Substitutions in a minibinder against a HicB family antitoxin

The target is the type II toxin-antitoxin system HicB family antitoxin from Vampirovibrio sp., and the sequence shown may be one domain of it.

Target sequence: MSNSNEKNLEYYLALPWSFSIEKKNDAGEYYFARVNELKCFTHGQTADEAMKNIMEALQLHIEASIEDGTPIQEPPKPEEFKGQIAYRTKPEKHYQIAKEANRRNISINKLIDQAVDSVISA

Starting binder, the first parent sequence: MKSLIEILREALKKQGDEGKELIKKVFPDATVEFKKGRIRIRDGNVLLVARISDDDKVFVAYIQLPEN

The predicted pose of the binder on its target:
Amino acid sequence: MSNSNEKNLEYYLALPWSFSIEKKNDAGEYYFARVNELKCFTHGQTADEAMKNIMEALQLHIEASIEDGTPIQEPPKPEEFKGQIAYRTKPEKHYQIAKEANRRNISINKLIDQAVDSVISA
Amino acid sequence: MKSLIEILREALKKQGDEGKELIKKVFPDATVEFKKGRIRIRDGNVLLVARISDDDKVFVAYIQLPEN
């Protein structure tokens, strides 16, 4: 029976990694790809090739890190988040938040959510 | 001139000291190691890891190592 606390290649490959692909033209046209949660990247001549290559590069990164005993930063898992956030602030700011929400005819939660969207949307 | 992918392919096929010498011509200050069918090339804060598939395709990862 496998060790339930052991983090091996299979464990890390199953995590919700995200990837970015960017077209580049600084040394001829190519596509740069990276694993967003790690400092791991590769490239390809097409977007499809770069995407396939970054998936293989992720495995190479994980294997090297396990061999070296280097920690692997894990991506956040969506199921760990229930949407409840405890926000504490000074009474003066709480008042200003309530006033602005009322002025916009929206809830405090909606005002905060709108403000956060402008930061996490890119 | 040969591309990096072509150099990696030849080194992965030769391995040993012969493969390491091919890499050292391009990256003279790098540490080169073959391990479990992969080549590992460390030059400064970057680790390059590559393998070759059964159909001669080379897959490469560039890994930025942490500072200090």

Structures and outcomes alike are computed, not measured: each effect comes from comparing how well a model scores the predicted interfaces.

1. Problem: A candidate carries two substitutions in the binder, leucine in place of Ile39 on strand 2 and glutamate in place of Pro66 in the C-terminal loop. Neither old residue has a steady contact with the target. Does this pair undermine what the parent sequence is predicted to do well against the target?

Solution: No, it builds on it, and the predicted gain is plain. Leu39 and Glu66 still make no steady target contact, so the contacts do not explain the result, and the two substitutions cannot be told apart. Both are carried forward into the parent sequence.

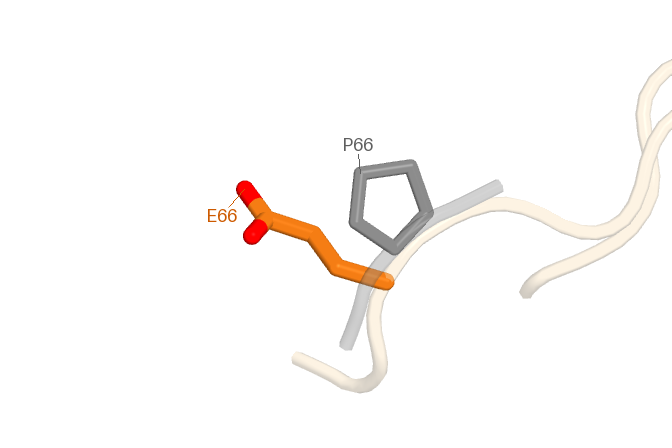
Close-up of glutamate in place of Pro66, with the old side chain gray and the new one orange; target residues are blue in these views, but none is close enough to be drawn here. The close-ups each come from a single predicted structure, whose polar contacts are dashed; the text goes by what most predictions agree on, which may be fewer bonds.

2. Problem: On strand 4 of the binder, the backbone of Val60 hydrogen-bonds to target Thr42, while Gln64 pairs backbone to backbone with target Lys39 and packs against it. The candidate has alanine in place of Val60 and asparagine in place of Gln64. What happens to predicted affinity for the target when both are introduced?

Solution: Predicted affinity falls, by a large margin. The model no longer settles on a reliable placement, so no new contacts can be read. Both new side chains are shorter, and lost bulk along this strand is a possible reason, though the pair does not show which position matters more. The parent sequence is unchanged.

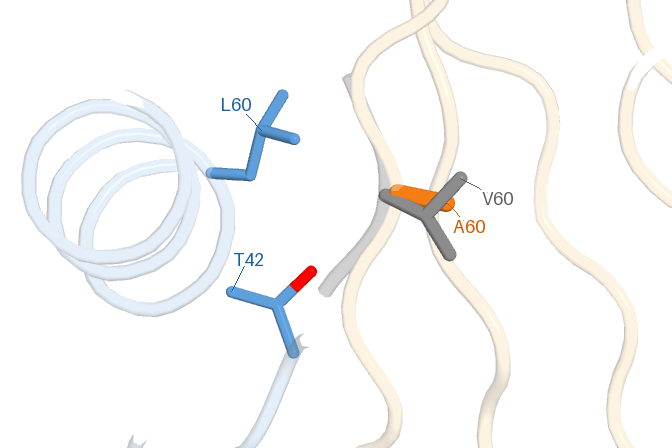
Close-up of alanine in place of Val60, laid onto the earlier design's pose, with target Thr42 and Leu60 drawn.

3. Problem: Binder Arg38, on strand 2, forms salt bridges with target Glu63 and Glu67 and packs against Glu63. Binder Phe59, on strand 4, packs against target Lys52, Asn53 and Glu56. The candidate puts asparagine in place of Arg38 and arginine in place of Phe59. Is the effect on predicted affinity positive, negative, or null?

Solution: Negative, and strongly so. No trustworthy binding pose emerges, which leaves the new contacts unknown. Asparagine carries no charge to pair with the target's glutamates, which may be part of the cause, but the exchange at Phe59 is not tested separately. Neither substitution is kept.

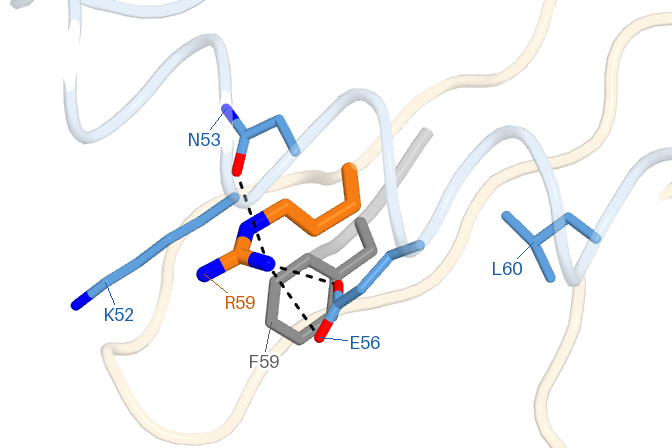
Close-up of arginine in place of Phe59, with target Lys52, Asn53, Glu56 and Leu60 drawn.

4. Problem: The next candidate has asparagine in place of Ser53 on strand 3, and serine in place of Lys57 and glutamate in place of Gln64 on strand 4. Ser53 has no steady target contact, Lys57 sits close to target Lys52, which has the same charge, and Gln64 pairs with and packs against target Lys39. I'd welcome your opinion on whether the trio pushes the predicted affinity of the binder up or down.

Solution: Up, and plainly. Asn53 and Ser57 each lightly meet target Glu49, and Glu64 keeps the pairing and packing at Lys39. The pose also shifts: binder Arg38 now bridges to target Glu56 instead of Glu63 and Glu67, Arg42 gains a salt bridge with Asp68, and Phe59 reaches Leu60. Removing the like charge beside Lys52 may help, but the three shares cannot be separated. All three substitutions join the parent sequence.

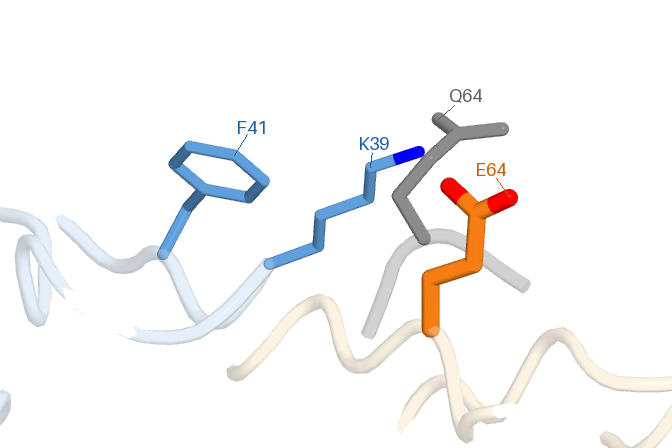
Close-up of glutamate in place of Gln64, with target Lys39 and Phe41 drawn.

5. Problem: In the parent sequence, binder Leu47 on strand 3 only grazes target Ala64, Ser57 lightly meets target Glu49, and Leu65 in the loop packs against target Ala64 and Ser65. The candidate has lysine in place of Leu47, phenylalanine in place of Ser57 and methionine in place of Leu65. Do these improve predicted complementarity at the interface with the target?

Solution: No, predicted binding worsens greatly. Lys47 gains a salt bridge with target Asp68, and Phe57 packs against His43, Gly44 and Asn53, yet Met65 hardly meets Thr70. The pose moves, and binder Arg38 loses Glu56, Arg42 loses Asp68 and Phe59 loses Leu60. The bulk of Phe57 may drive the shift, though this is not isolated. The parent sequence stays.

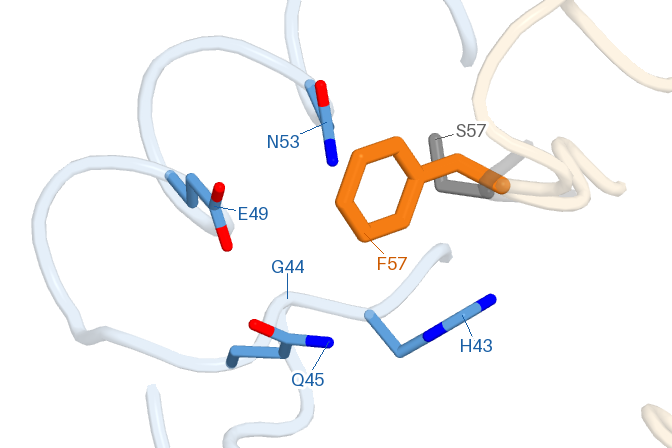
Close-up of phenylalanine in place of Ser57, the old binder laid onto the new pose, with target His43, Gly44, Gln45, Glu49 and Asn53 drawn.

6. Problem: Binder Val58 brushes target His43, and binder Tyr62 pairs backbone to backbone with target Phe41 while packing against it. Both lie on strand 4. Does leucine in place of Val58 together with tryptophan in place of Tyr62 undermine what the parent sequence is predicted to do well?

Solution: No, it keeps pace, with no clear predicted difference. Leu58 still brushes His43, and Trp62 keeps both the pairing and the packing at Phe41. Tryptophan is also large and aromatic, which plausibly suits a phenylalanine neighbor. With no gain to keep, the parent sequence is retained.

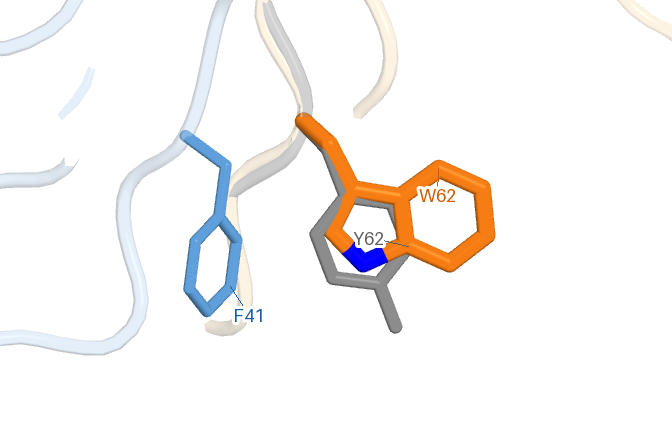
Close-up of tryptophan in place of Tyr62, with target Phe41 drawn.

7. Problem: Binder Arg42 on strand 2 bridges to target Asp68; in the loop, Leu65 packs against target Ala64 and Ser65, and Glu66 against target Pro71. What happens to predicted affinity when lysine replaces Arg42, isoleucine replaces Leu65 and valine replaces Glu66?

Solution: Predicted affinity falls sharply. Lys42 keeps the salt bridge, Ile65 exchanges Ser65 for Thr70, and Val66 leaves Pro71 for Lys39. Binder Arg38 also packs against target Leu60, and Arg40 bridges to Glu67. These contacts do not account for so large a loss, and no single substitution can be blamed. None is adopted.

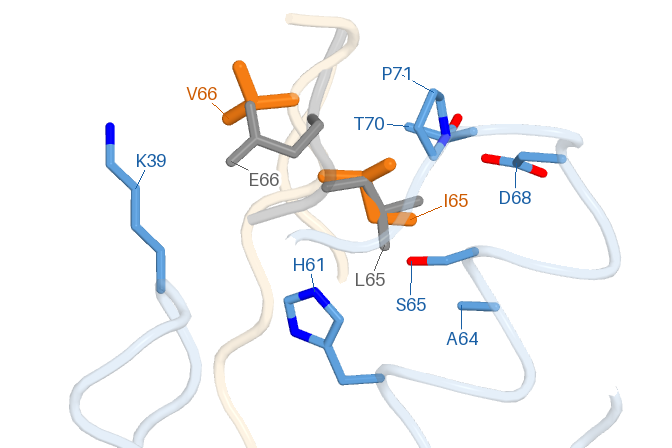
Close-up of isoleucine in place of Leu65 and valine in place of Glu66, with target Lys39, His61, Ala64, Ser65, Asp68, Thr70 and Pro71 drawn.

8. Problem: A candidate combines lysine in place of Arg42, histidine in place of Asn53 and phenylalanine in place of Tyr62. In the parent sequence these binder residues respectively bridge to target Asp68, lightly meet target Glu49, and pair with and pack against target Phe41. Is the effect on predicted affinity positive, negative, or null?

Solution: Negative, by a plain margin. Lys42 keeps its salt bridge and Phe62 its pairing and packing, while His53 loses its slight contact. Binder Lys35 and Arg40 even gain salt bridges with target Glu67, and Arg38 packs against Leu60. The contacts leave the loss largely unexplained. The parent sequence is not altered.

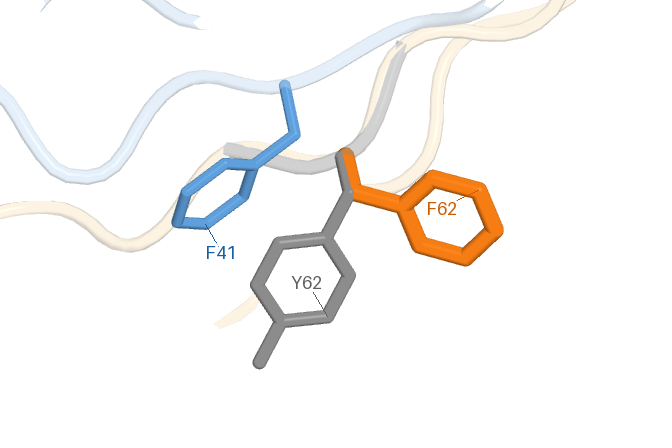
Close-up of phenylalanine in place of Tyr62, with target Phe41 drawn.

9. Problem: Binder Arg38 and Arg42 form salt bridges with target Glu56 and Asp68, and binder Phe59 packs against target Asn53, Glu56 and Leu60. The candidate has tyrosine in place of Arg38, valine in place of Arg42 and tyrosine in place of Phe59. I'd welcome your opinion on whether this pushes the predicted affinity of the binder up or down.

Solution: Down, a long way. The predicted placement becomes too uncertain to read contacts from. Two positive charges facing acidic target residues are gone, a likely contributor, although the part played by Tyr59 remains open. All three substitutions are dropped.

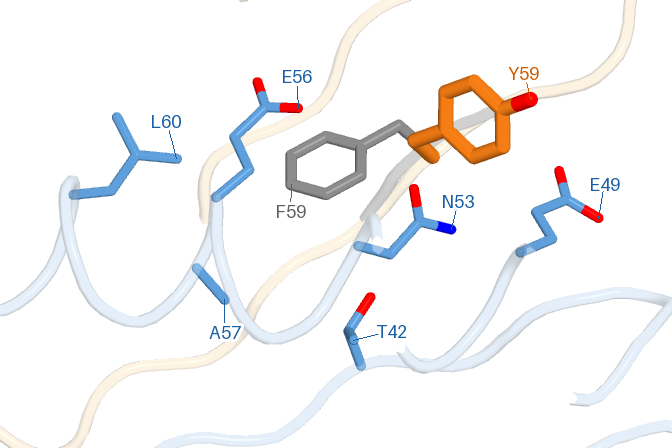
Close-up of tyrosine in place of Phe59, laid onto the earlier design's pose, with target Thr42, Glu49, Asn53, Glu56, Ala57 and Leu60 drawn.

10. Problem: Binder Ile63, on strand 4, packs against target Leu60 and His61, and Glu66 packs against target Pro71. Do alanine in place of Ile63 and proline in place of Glu66 improve predicted complementarity at the interface?

Solution: No, predicted binding worsens greatly. Ala63 holds His61 but loses Leu60, and Pro66 has only light contact with Thr70 and Pro71. Binder Arg40 gains a salt bridge with target Glu67, and Leu65 trades Ser65 for His61. The smaller nonpolar surface at 63 probably contributes, but Pro66 may share the cost. The parent sequence stands.

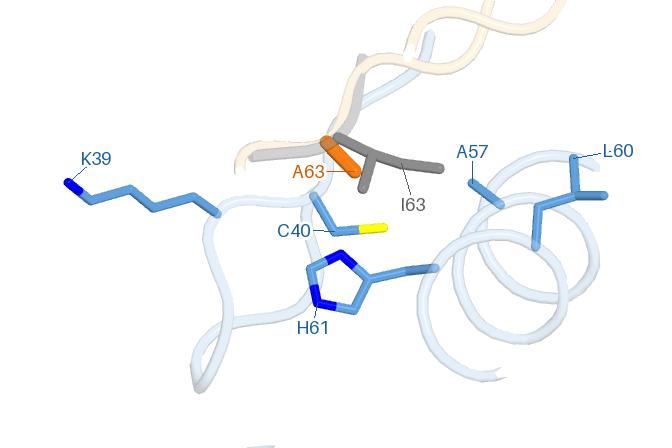
Close-up of alanine in place of Ile63, with target Lys39, Cys40, Ala57, Leu60 and His61 drawn.

11. Problem: Binder Leu8, on helix 1, has no steady target contact, and binder Arg40, on strand 2, has only a slight one with target Glu67. Does isoleucine in place of Leu8 with tyrosine in place of Arg40 undermine what the parent sequence is predicted to do well?

Solution: No, it keeps pace in the prediction. Ile8 remains without a steady contact, and Tyr40 slightly touches target Leu60 instead of Glu67. Probably there is little to lose, since neither old residue is firmly engaged. The candidate is not carried forward.

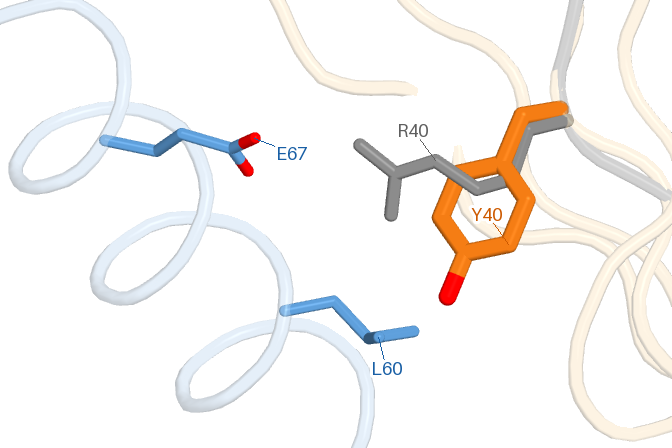
Close-up of tyrosine in place of Arg40, with target Leu60 and Glu67 drawn.

12. Problem: Binder Tyr62 pairs with and packs against target Phe41, and binder Glu64 does the same with target Lys39. What happens to predicted affinity when lysine replaces Tyr62 and arginine replaces Glu64?

Solution: Predicted affinity falls, by a plain margin. Both new residues keep the listed pairing and packing, so the contacts alone do not show why. A charged, flexible lysine is plausibly a poorer neighbor for Phe41 than an aromatic ring, but Arg64 changes at the same time. Neither is kept.

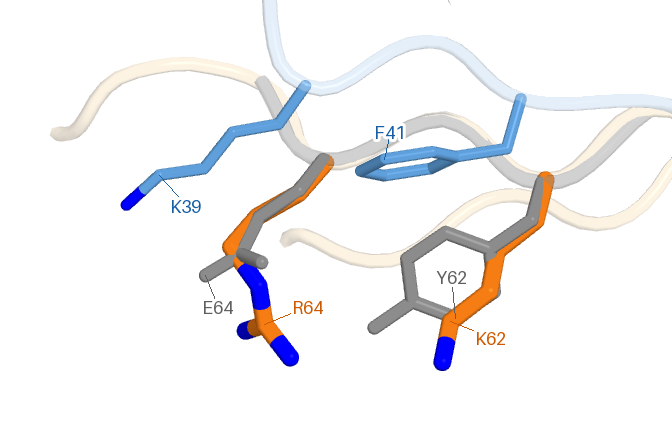
Close-up of lysine in place of Tyr62 and arginine in place of Glu64, with target Lys39 and Phe41 drawn.

13. Problem: The candidate has arginine in place of Glu64, valine in place of Leu65 and serine in place of Glu66. The old binder residues contact, in order, target Lys39, target Ala64 and Ser65, and target Pro71. Is the effect on predicted affinity positive, negative, or null?

Solution: Null, as far as the prediction can tell. Arg64 keeps the pairing and packing at Lys39, and Val65 keeps Ala64 but loses Ser65. The side chain of Ser66 hydrogen-bonds to the backbone of Pro71 and still packs there, which may offset the smaller Val65. The parent sequence remains in place.

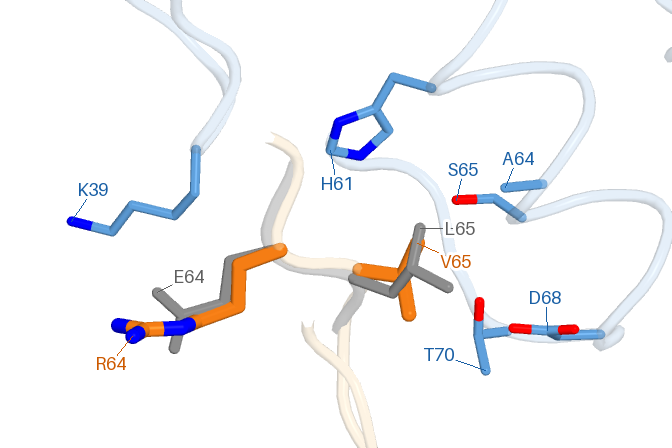
Close-up of valine in place of Leu65 and arginine in place of Glu64, with target Lys39, His61, Ala64, Ser65, Asp68 and Thr70 drawn.

14. Problem: At the binder's C-terminal end, Glu66 packs against target Pro71 and Asn68 against target Thr70. I'd welcome your opinion on whether proline in place of Glu66 with aspartate in place of Asn68 pushes predicted affinity up or down.

Solution: Down, plainly. Pro66 still packs against Pro71, and binder Leu65 adds contact with target His61, but Asp68 has no steady contact. Losing the hold on Thr70 is a reasonable explanation, though Pro66 is not cleared. Both substitutions are set aside.

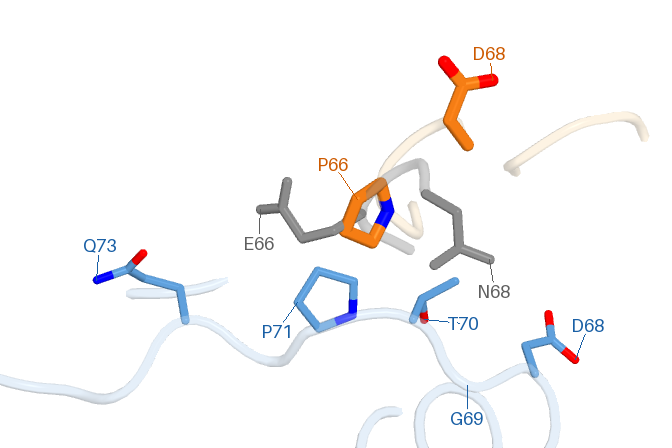
Close-up of proline in place of Glu66 and aspartate in place of Asn68, with target Asp68, Gly69, Thr70, Pro71 and Gln73 drawn.

15. Problem: Binder Val58 brushes target His43, and Tyr62 pairs with and packs against target Phe41. Do isoleucine in place of Val58 and leucine in place of Tyr62 improve predicted complementarity?

Solution: No, predicted binding is essentially unchanged. Ile58 and Leu62 preserve the same contacts. Leucine is nonpolar and still offers Phe41 a greasy surface, which may be enough. The parent sequence is kept.

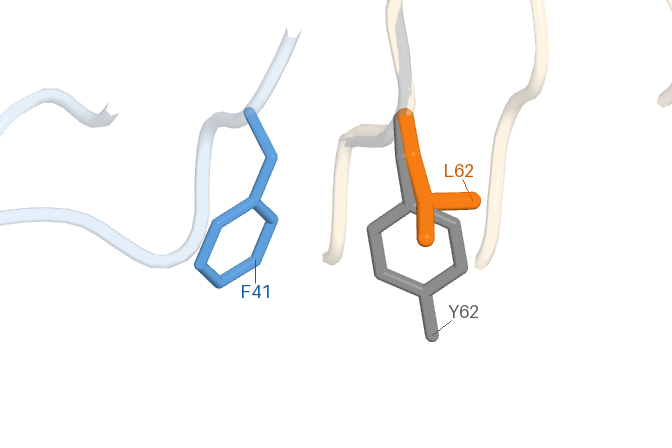
Close-up of leucine in place of Tyr62, with target Phe41 drawn.

16. Problem: Binder Ala61 packs against target Ala57, Glu64 pairs with and packs against target Lys39, and Glu66 packs against target Pro71. Does the trio of glycine in place of Ala61, aspartate in place of Glu64 and glycine in place of Glu66 undermine what the parent sequence is predicted to do well?

Solution: Yes, it undermines it severely. Gly61 has only faint contact with Phe41, Thr42 and Ala57, and Gly66 has none that is steady, while Asp64 keeps its contacts. Binder Leu65 gains His61, and the backbone of binder Glu67 hydrogen-bonds to target Lys39. Glycine has no side chain to pack with, a likely factor at both sites, but the shares are unresolved. Nothing is carried forward.

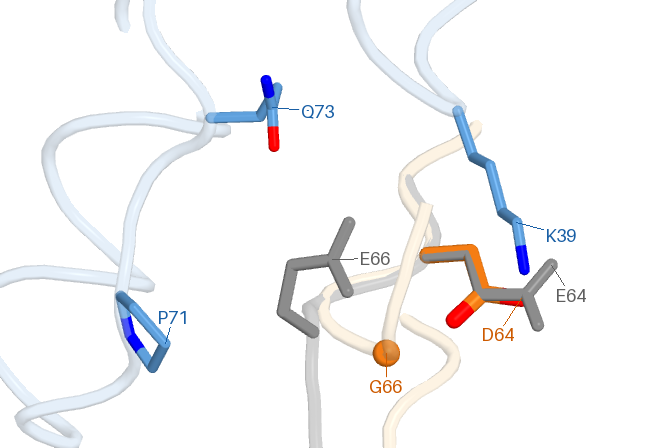
Close-up of aspartate in place of Glu64 and glycine in place of Glu66, with target Lys39, Pro71 and Gln73 drawn.

17. Problem: Binder Arg51, on strand 3, forms a salt bridge with target Glu56, and binder Asn68 packs against target Thr70. What happens to predicted affinity when alanine replaces Arg51 and glutamine replaces Asn68?

Solution: Predicted affinity falls by a large margin. Ala51 has no steady contact, while Gln68 still packs against Thr70 and its side chain hydrogen-bonds to the backbone of Gly69. The lost charge opposite Glu56 is therefore the likelier cause, though not an isolated one. The parent sequence is unchanged.

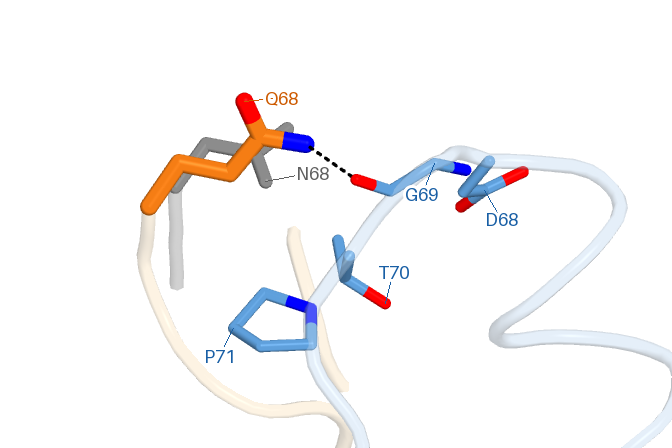
Close-up of glutamine in place of Asn68, with target Asp68, Gly69, Thr70 and Pro71 drawn.

The best design overall is the parent sequence as it stands after candidate 4, with Leu39, Asn53, Ser57, Glu64 and Glu66. It is predicted to be far better than the starting binder.

Best binder sequence: MKSLIEILREALKKQGDEGKELIKKVFPDATVEFKKGRLRIRDGNVLLVARINDDDSVFVAYIELEEN

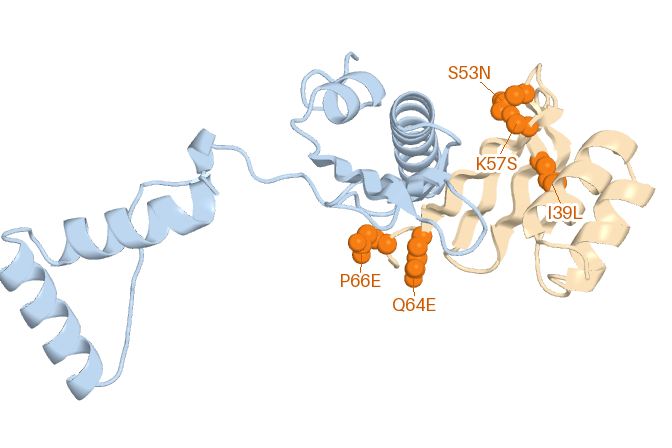
The whole final complex, with the target pale blue, the binder pale orange, and the side chains that differ from the start shown as orange spheres.

What this target wants from a binder

The predictions favor positive side chains facing the target's acidic residues: Arg38 and Arg51 toward Glu56, and Arg42 toward Asp68. Candidates that remove these charges fare much worse, always alongside other changes. Even lysine at 42, which keeps its salt bridge, appears only in losing combinations. Arg40 seems less critical, since tyrosine is tolerated there.

Along strand 4, the predictions favor a bulky nonpolar residue at 63 and the small but not absent side chain of alanine at 61. Phe59 is best left alone, although both of its replacements coincide with changes at Arg38. Position 62 accepts tyrosine, tryptophan or leucine against Phe41, while lysine is doubtful. At 64, glutamate and arginine both hold Lys39, so length may matter more than charge; the shorter asparagine and aspartate occur only in poor combinations. At 57, small serine looks safer than lysine near Lys52 or bulky phenylalanine.

In the loop, leucine at 65, glutamate or serine at 66 and asparagine at 68 are the safer choices, and proline or glycine at 66 is best avoided. An added contact is not a gain in itself: several candidates gain salt bridges or packing and are still predicted to bind worse.